Interviewer: The target is a DUF4031 domain-containing protein: MTVYVDDMYRTAMGRFRHMKMSHMIADSTDELLAMADRIGLKRKWLQKAGTADEHFDIGMGLRAKAVAAGAVEITMRELQRRCAARRSATTHEQSN

The starting binder is a nanobody, numbered sequentially: EVQLVESGGGLVQAGGSLRLSCVASGIDYDGYLMAWYRQPPGNERDWVATIQEEETEYADSVKGRFTVSRDNAKNTLYLQMNSLEPEDTATYYCFDYIDDIWGQGTLVTVSS

Here is the predicted structure of the unmutated complex.
């Protein structure tokens, strides 16, 4: 089971300047939802469900809980790469 | 369909306190991930505080002085501002992160 949290909170991004948010993704939807349950994040807040970009947006408190529960810290760039890889794998399977 | 309306701004002397309110309208609204921002005169909006589920986070400049809270029964987000300084003068906005909705703002002026 592998759940990942990125480091977007370290950036001064766009119009959301200095807001400390990160993304949480997983290798599967079931793993992602299981982590949400563990850290007290309601499942209904899952974003872009069923797509390659499926994720939760998490603040510093929930991020810390996810890491304590075994989530792997990655960069925002690496998270984006993982999402892109999921898009390519889906397209490849459909092209068959 | 969701609207956010801030209130409670005004003129206050340095060292004083204010409580801002942000009332959300909308059927079955859930402000699960909300934030306060402020825009000082002539400057860009900047983040003040976030509340998500039971977790809160604050900008370093306001830690210990400001407290965000909410009343889900009233669909209302609060910002309690204590020990106000002239540098806190700004228009304060509430923000719904998930729905990408901003309020119209409420002006806080802190005099010396």
């Amino acid at each position: 089971m592998t759940v990942y949290v990125d480091d977007m909170y370290r950036t001064a991004m766009g119009r959301f300047r200095h807001m400390k948010m990160s993304h949480m993704i997983a290798d599967s939807t079931d793993e992602l939802l299981a982590m949400a349950d563990r850290i007290g994040l309601k499942r209904k807040w899952l974003q872009k469900a069923g797509t390659a970009d499926e994720h939760f947006d998490i603040g510093m408190g929930l991020r810390a809980k996810a890491v304590a529960a075994g989530a792997v810290e990655i960069t925002m760039r690496e998270l984006q790469r993982r999402c892109a890889a999921r898009r390519s794998a889906t397209t490849h399977e459909q092209s068959n | 369909e969701v609207q956010l309306v801030e209130s409670g701004g005004g003129l206050v002397q340095a060292g004083g306190s204010l409580r801002l309110s942000c009332v959300a309208s909308g059927i079955d609204y859930d402000g699960y991930l909300m934030a306060w921002y402020r825009q000082p005169p002539g400057n860009e909006r900047d983040w003040v505080a976030t509340i998500q589920e039971e977790e809160t986070e604050y900008a370093d400049s306001v830690k210990g002085r400001f407290t965000v809270s909410r009343d889900n029964a009233k669909n209302t987000l609060y910002l309690q501002m204590n020990s106000l300084e002239p540098e806190d003068t700004a228009t304060y906005y509430c923000f719904d992160y998930i729905d990408d909705i901003w309020g119209q703002g409420t002006l806080v002026t802190v005099s010396s």

Where do they meet?

Designer: The target offers a loop from Arg15 to Met21, a stretch from Gly40 to Gln47, and a strand and helix spanning Asp57 to Lys65. Each mixes basic and hydrophobic side chains. All structures and outcomes here are computed predictions, not assay results.

Interviewer: Each round is compared with the parent sequence, the best design so far. True or false: Glu55Asp, in CDR2, loosens binding.

Designer: True, predicted binding is far weaker. Glu55 lies against target Gly61 and Leu62 and forms a salt bridge with Lys65. The variant has no reliable pose, perhaps because aspartate is too short for that bridge.

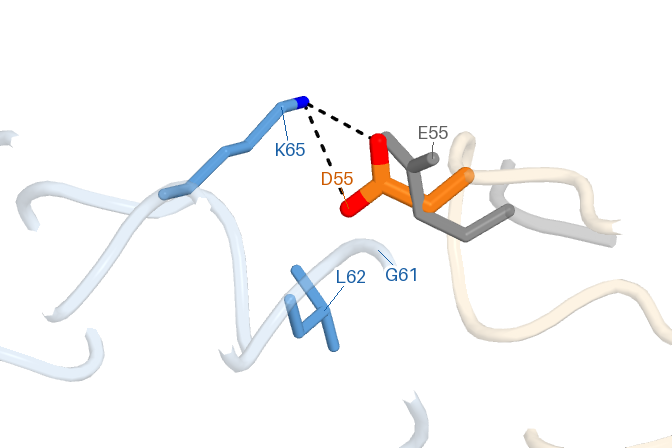
Glu55Asp near target Gly61, Leu62 and Lys65, with the old side chain gray, the new orange and the target blue. Each close-up shows one of several predicted models, with close polar atoms joined by dashes; the discussion ignores those that don't recur across predictions.

Interviewer: Imagine changing only Gln52His, in CDR2. How does affinity compare?

Designer: It is predicted to be far lower. Gln52 hydrogen-bonds to the target backbone at Asp57 and Gly59 and touches Ile58 and Leu62. Histidine leaves the pose uncertain; its ring probably cannot reproduce both bonds.

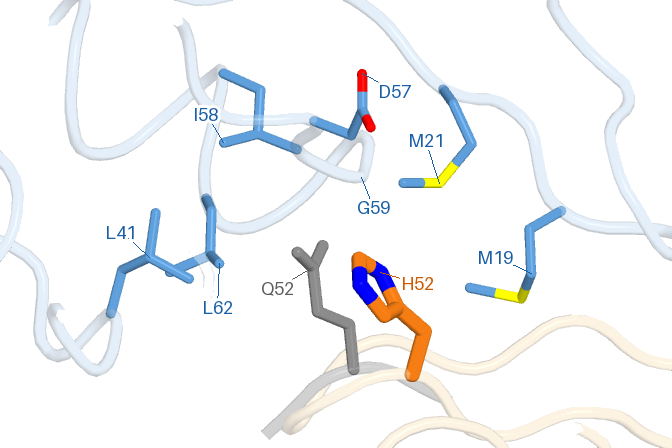
Gln52His near target Asp57, Ile58, Gly59 and Leu62.

Interviewer: Does Leu33Gln, in CDR1, retain less affinity?

Designer: Yes, far less in the prediction. Leu33 rests on target Met21, whose greasy side chain likely suits a polar amide poorly. No dependable pose emerges.

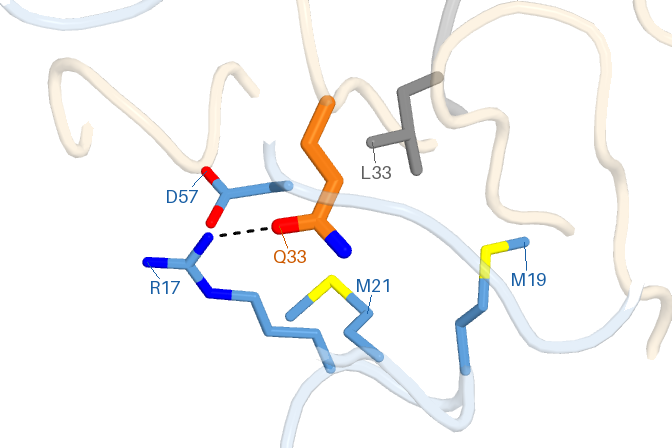
Leu33Gln near target Met19 and Met21.

Interviewer: With Leu33Phe, is the complex more or less stable?

Designer: Less stable, as modelled. Phenylalanine still meets target Met21, but other contacts disappear, including binder Glu44's salt bridge to target Arg17. The bulkier ring may shift the interface.

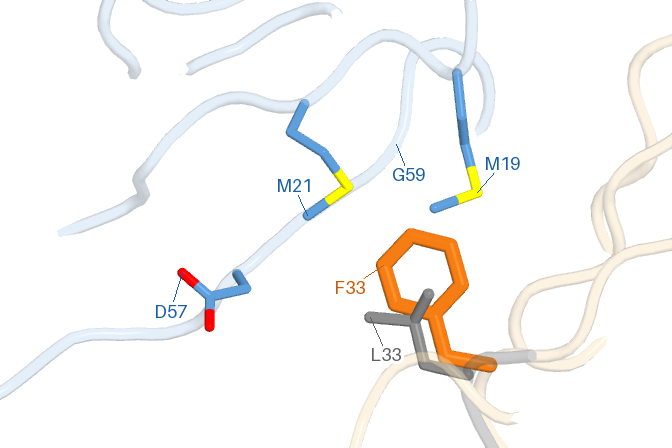
Leu33Phe near target Met19, Met21 and Asp57.

Interviewer: True or false: Glu57Lys, in CDR2, binds less tightly.

Designer: True, by a wide predicted margin. Glu57 touches target Met60, while the variant cannot be placed confidently. That contact explains little, though the basic site may resist added positive charge.

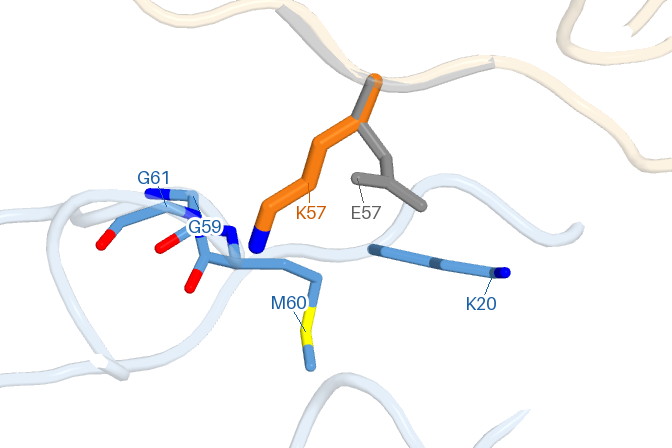
Glu57Lys, laid onto the parent's pose, near target Lys20 and Met60.

Interviewer: Suppose the only mutation is Tyr32Arg, in CDR1. What happens to affinity?

Designer: Predicted affinity rises, and this becomes the parent sequence. Tyrosine contacts target Leu41, Trp45 and the Asp57 backbone. Arginine keeps only Trp45, possibly through attraction between its charge and the ring. Binder Asp28 also gains contact with target Lys44 and Trp45, and binder Asp30 with target Lys42, which may outweigh the losses.

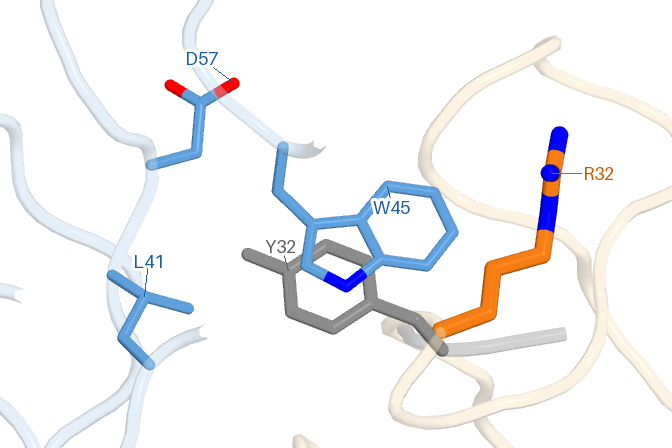
Tyr32Arg near target Leu41, Trp45 and Asp57.

Interviewer: Does Gly31Trp, in CDR1, retain less affinity than this parent?

Designer: Yes, much less is expected. Glycine grazes target Lys42 and Trp45. Tryptophan finds no lasting partner, and binder Asp28 loses target Lys44 and Trp45, suggesting that bulk disturbs the loop.

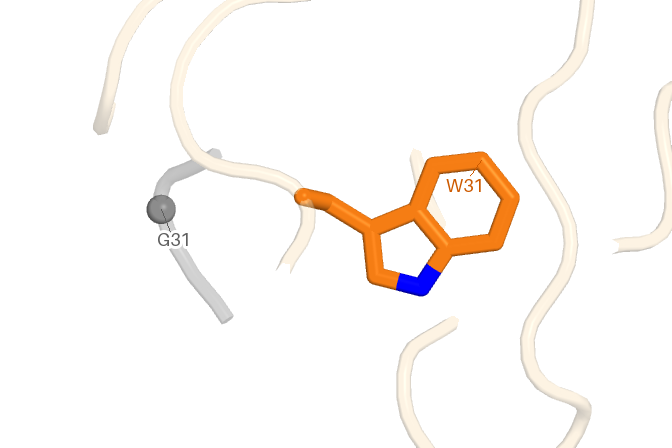
Gly31Trp, with the old binder laid onto the new pose and no target residue close enough to draw.

Interviewer: If Asp100Ser goes into CDR3, is the complex more or less stable?

Designer: About equally stable by prediction, so the parent stays. Aspartate's salt bridge to target Arg15 goes, and serine makes no steady contact. The contacts don't explain why this is tolerated.

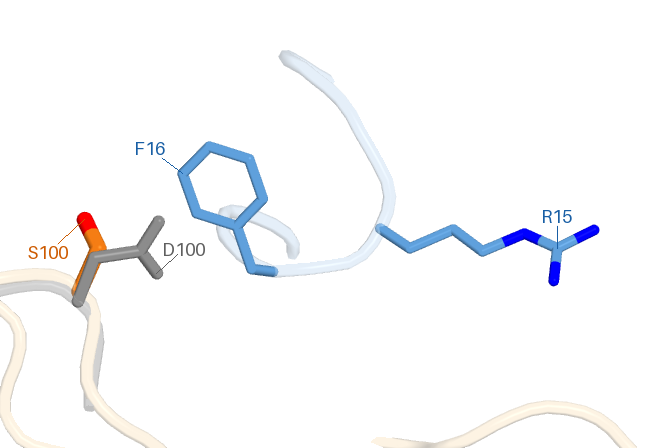
Asp100Ser near target Arg15 and Phe16.

Interviewer: True or false: Glu53Asn, in CDR2, weakens binding.

Designer: True, as computed. Glu53 touches target Gly40 and Leu41, hydrogen-bonds to Trp45, and holds Lys42 by both backbone and charge. Asparagine makes only a hydrogen bond to the Gly40 backbone, probably lacking the reach and charge for more.

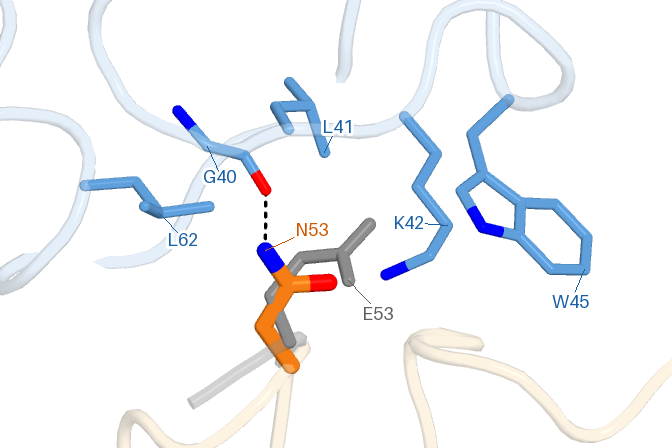
Glu53Asn near target Gly40, Lys42 and Trp45.

Interviewer: Picture the parent with just Phe95Ile, in CDR3. How does affinity compare?

Designer: Modelled affinity is higher, so Ile95 joins Arg32 in the parent sequence. Both phenylalanine and isoleucine lean on target Phe16, but the smaller one may let neighbours settle closer. Binder Tyr37 gains a hydrogen bond to the target's Arg17 backbone, and binder Asp100 now touches target Phe16.

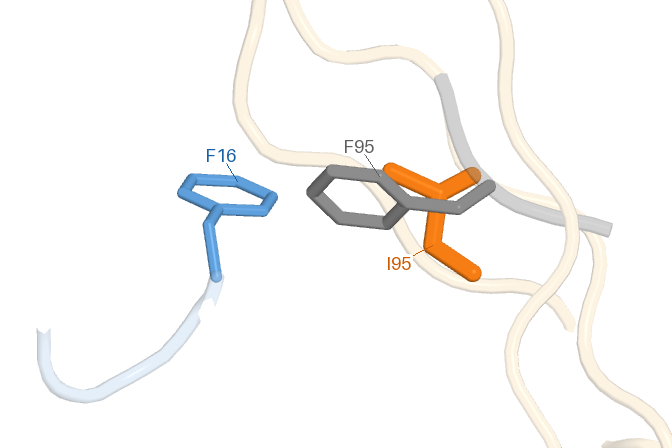
Phe95Ile near target Phe16.

Interviewer: Does Arg32Phe retain less affinity?

Designer: Yes, it is predicted to. Phenylalanine keeps target Trp45 and adds Leu41, much like the original tyrosine. However, binder Asp28 and Asp30 lose packing against target Trp45 and Lys42, respectively. Arginine's advantage may lie in how it arranges CDR1.

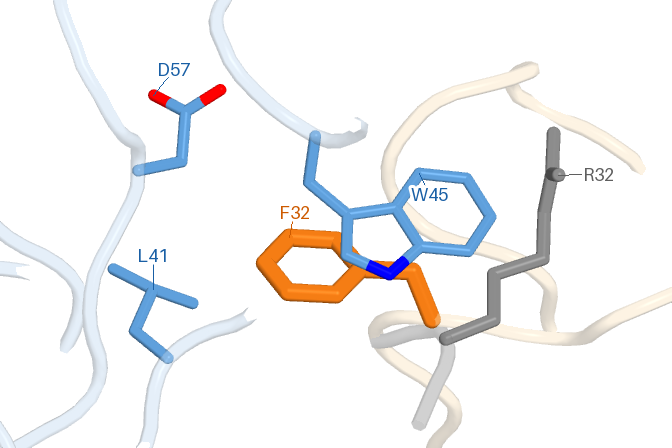
Arg32Phe near target Leu41, Trp45 and Asp57.

Interviewer: Would Gly31Arg make the complex more or less stable?

Designer: Less stable, the prediction says. Where glycine only brushes target Lys42, arginine presses a like charge against it, and binder Glu53 loses its salt bridge there. Repulsion is plausible, though the tryptophan result suggests size matters too.

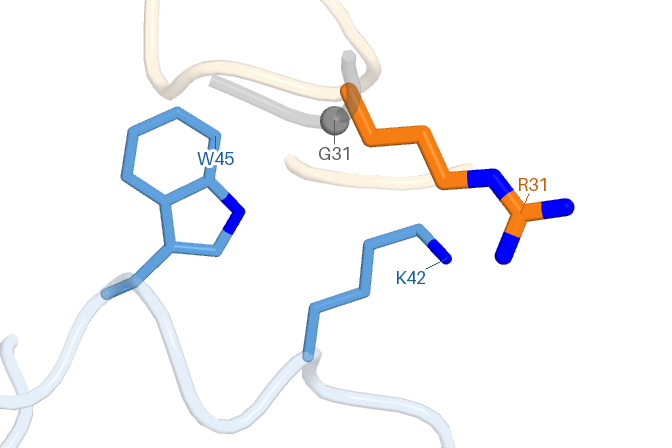
Gly31Arg near target Lys42 and Trp45.

Interviewer: True or false: Asp100Thr binds less tightly than the parent.

Designer: True, computed binding weakens. Threonine gives up aspartate's contacts with target Arg15 and Phe16, and binder Tyr37 also loses Phe16. Serine drops the Arg15 salt bridge without a clear cost, so threonine's branching or the changed parent may be responsible.

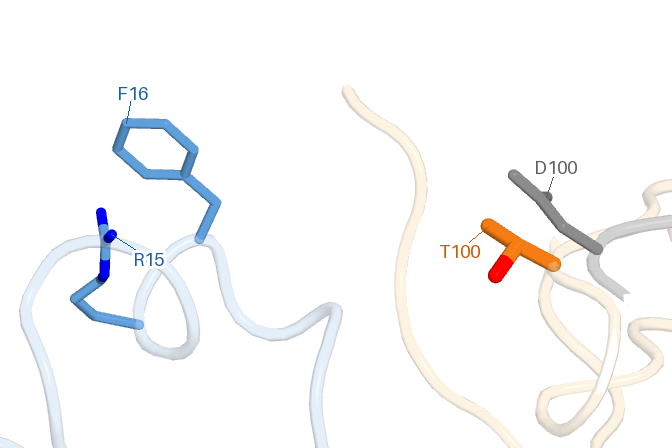
Asp100Thr near target Arg15 and Phe16.

Interviewer: Imagine Asp30Tyr alone, in CDR1. Where does affinity go?

Designer: Far lower, by prediction. Asp30 forms salt bridges with both target Lys42 and Lys44. A bulky, neutral ring can make neither, which may be why no convincing pose appears.

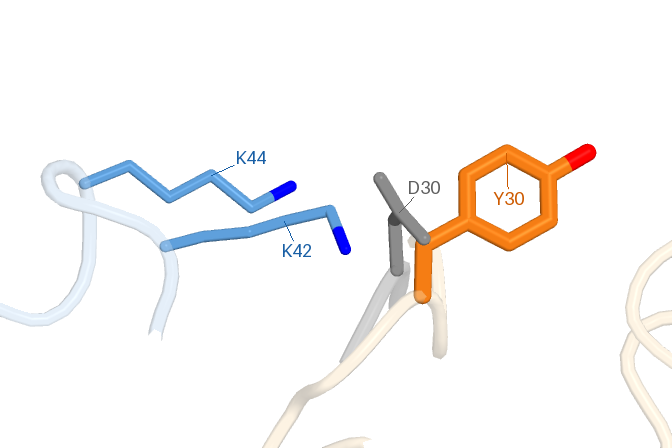
Asp30Tyr near target Lys42 and Lys44.

Interviewer: Does Tyr97Ile, in CDR3, retain less affinity?

Designer: Yes, far less as modelled. Tyr97 spreads across target Phe16, Met19, Met21 and Asp57, whereas isoleucine merely skims the methionines. Binder Tyr37 also loses its hydrogen bonds to the target backbone. This patch seems to need a broad ring.

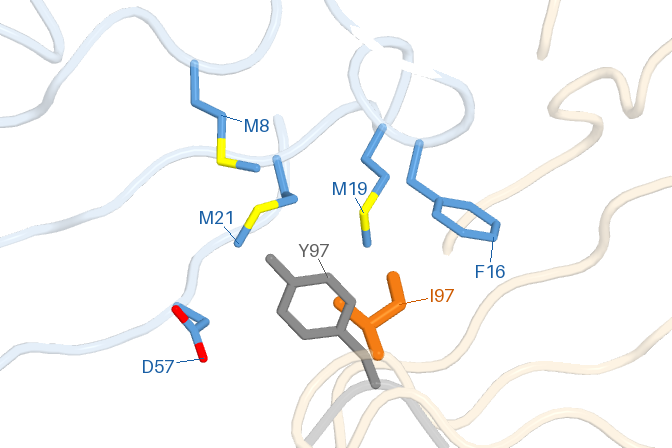
Tyr97Ile near target Phe16, Met19, Met21 and Asp57.

Interviewer: If Glu53Tyr goes in, is the complex more or less stable?

Designer: It is expected to be much less stable. Glutamate's grip on target Lys42 gives way to an uncertain pose. As with asparagine, lost charge is a likely cause, perhaps compounded by bulk.

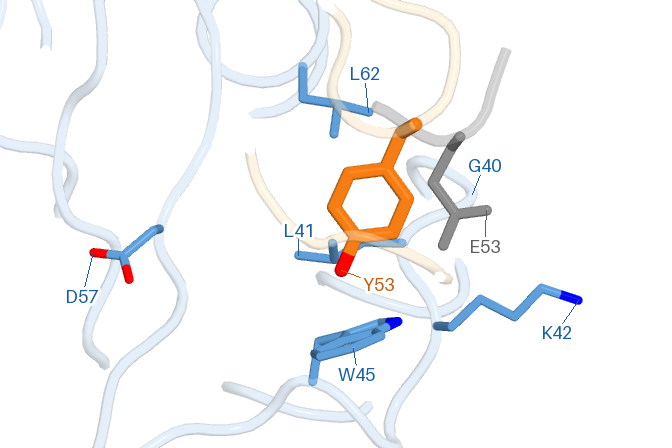
Glu53Tyr near target Gly40, Leu41 and Lys42.

Interviewer: True or false: Tyr97Phe loosens binding.

Designer: True, predicted binding is weaker. The ring keeps target Phe16, Met19 and Asp57 but loses Met21, and binder Trp102 parts from target Phe16. The hydroxyl may help position the ring, although it shows no hydrogen bond to the target.

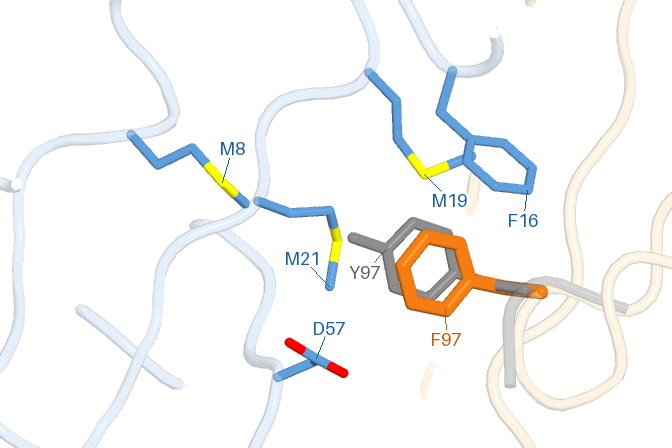
Tyr97Phe near target Phe16, Met19, Met21 and Asp57.

Interviewer: Which design is best overall?

Designer: The one carrying Tyr32Arg and Phe95Ile, predicted to bind far better than the start: EVQLVESGGGLVQAGGSLRLSCVASGIDYDGRLMAWYRQPPGNERDWVATIQEEETEYADSVKGRFTVSRDNAKNTLYLQMNSLEPEDTATYYCIDYIDDIWGQGTLVTVSS

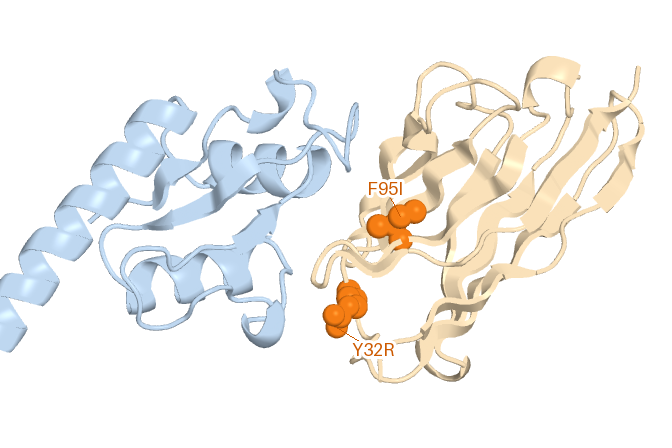
The final complex, target pale blue and binder pale orange, with Tyr32Arg and Phe95Ile as orange spheres.

Interviewer: What does this target want from a binder?

Designer: The predictions favor acids with suitable reach facing its lysines: binder Asp28, Asp30 and Glu53 around target Lys42 and Lys44, and binder Glu55 at target Lys65. They also favor the binder's Gln52 amide against the target backbone, Glu57 beside target Met60, and Arg32 on target Trp45. Over the target's Phe16, Met19 and Met21, they prefer aliphatic Leu33 and Ile95 alongside aromatic Tyr97.

In the binder, avoid large side chains at 31, positive charge at 57, shortening 55, and replacing the acids at 30 or 53. Avoid polarity or extra bulk at 33, and keep tyrosine at 97. Position 100 is less clear-cut, tolerating serine in one parent but not threonine in another.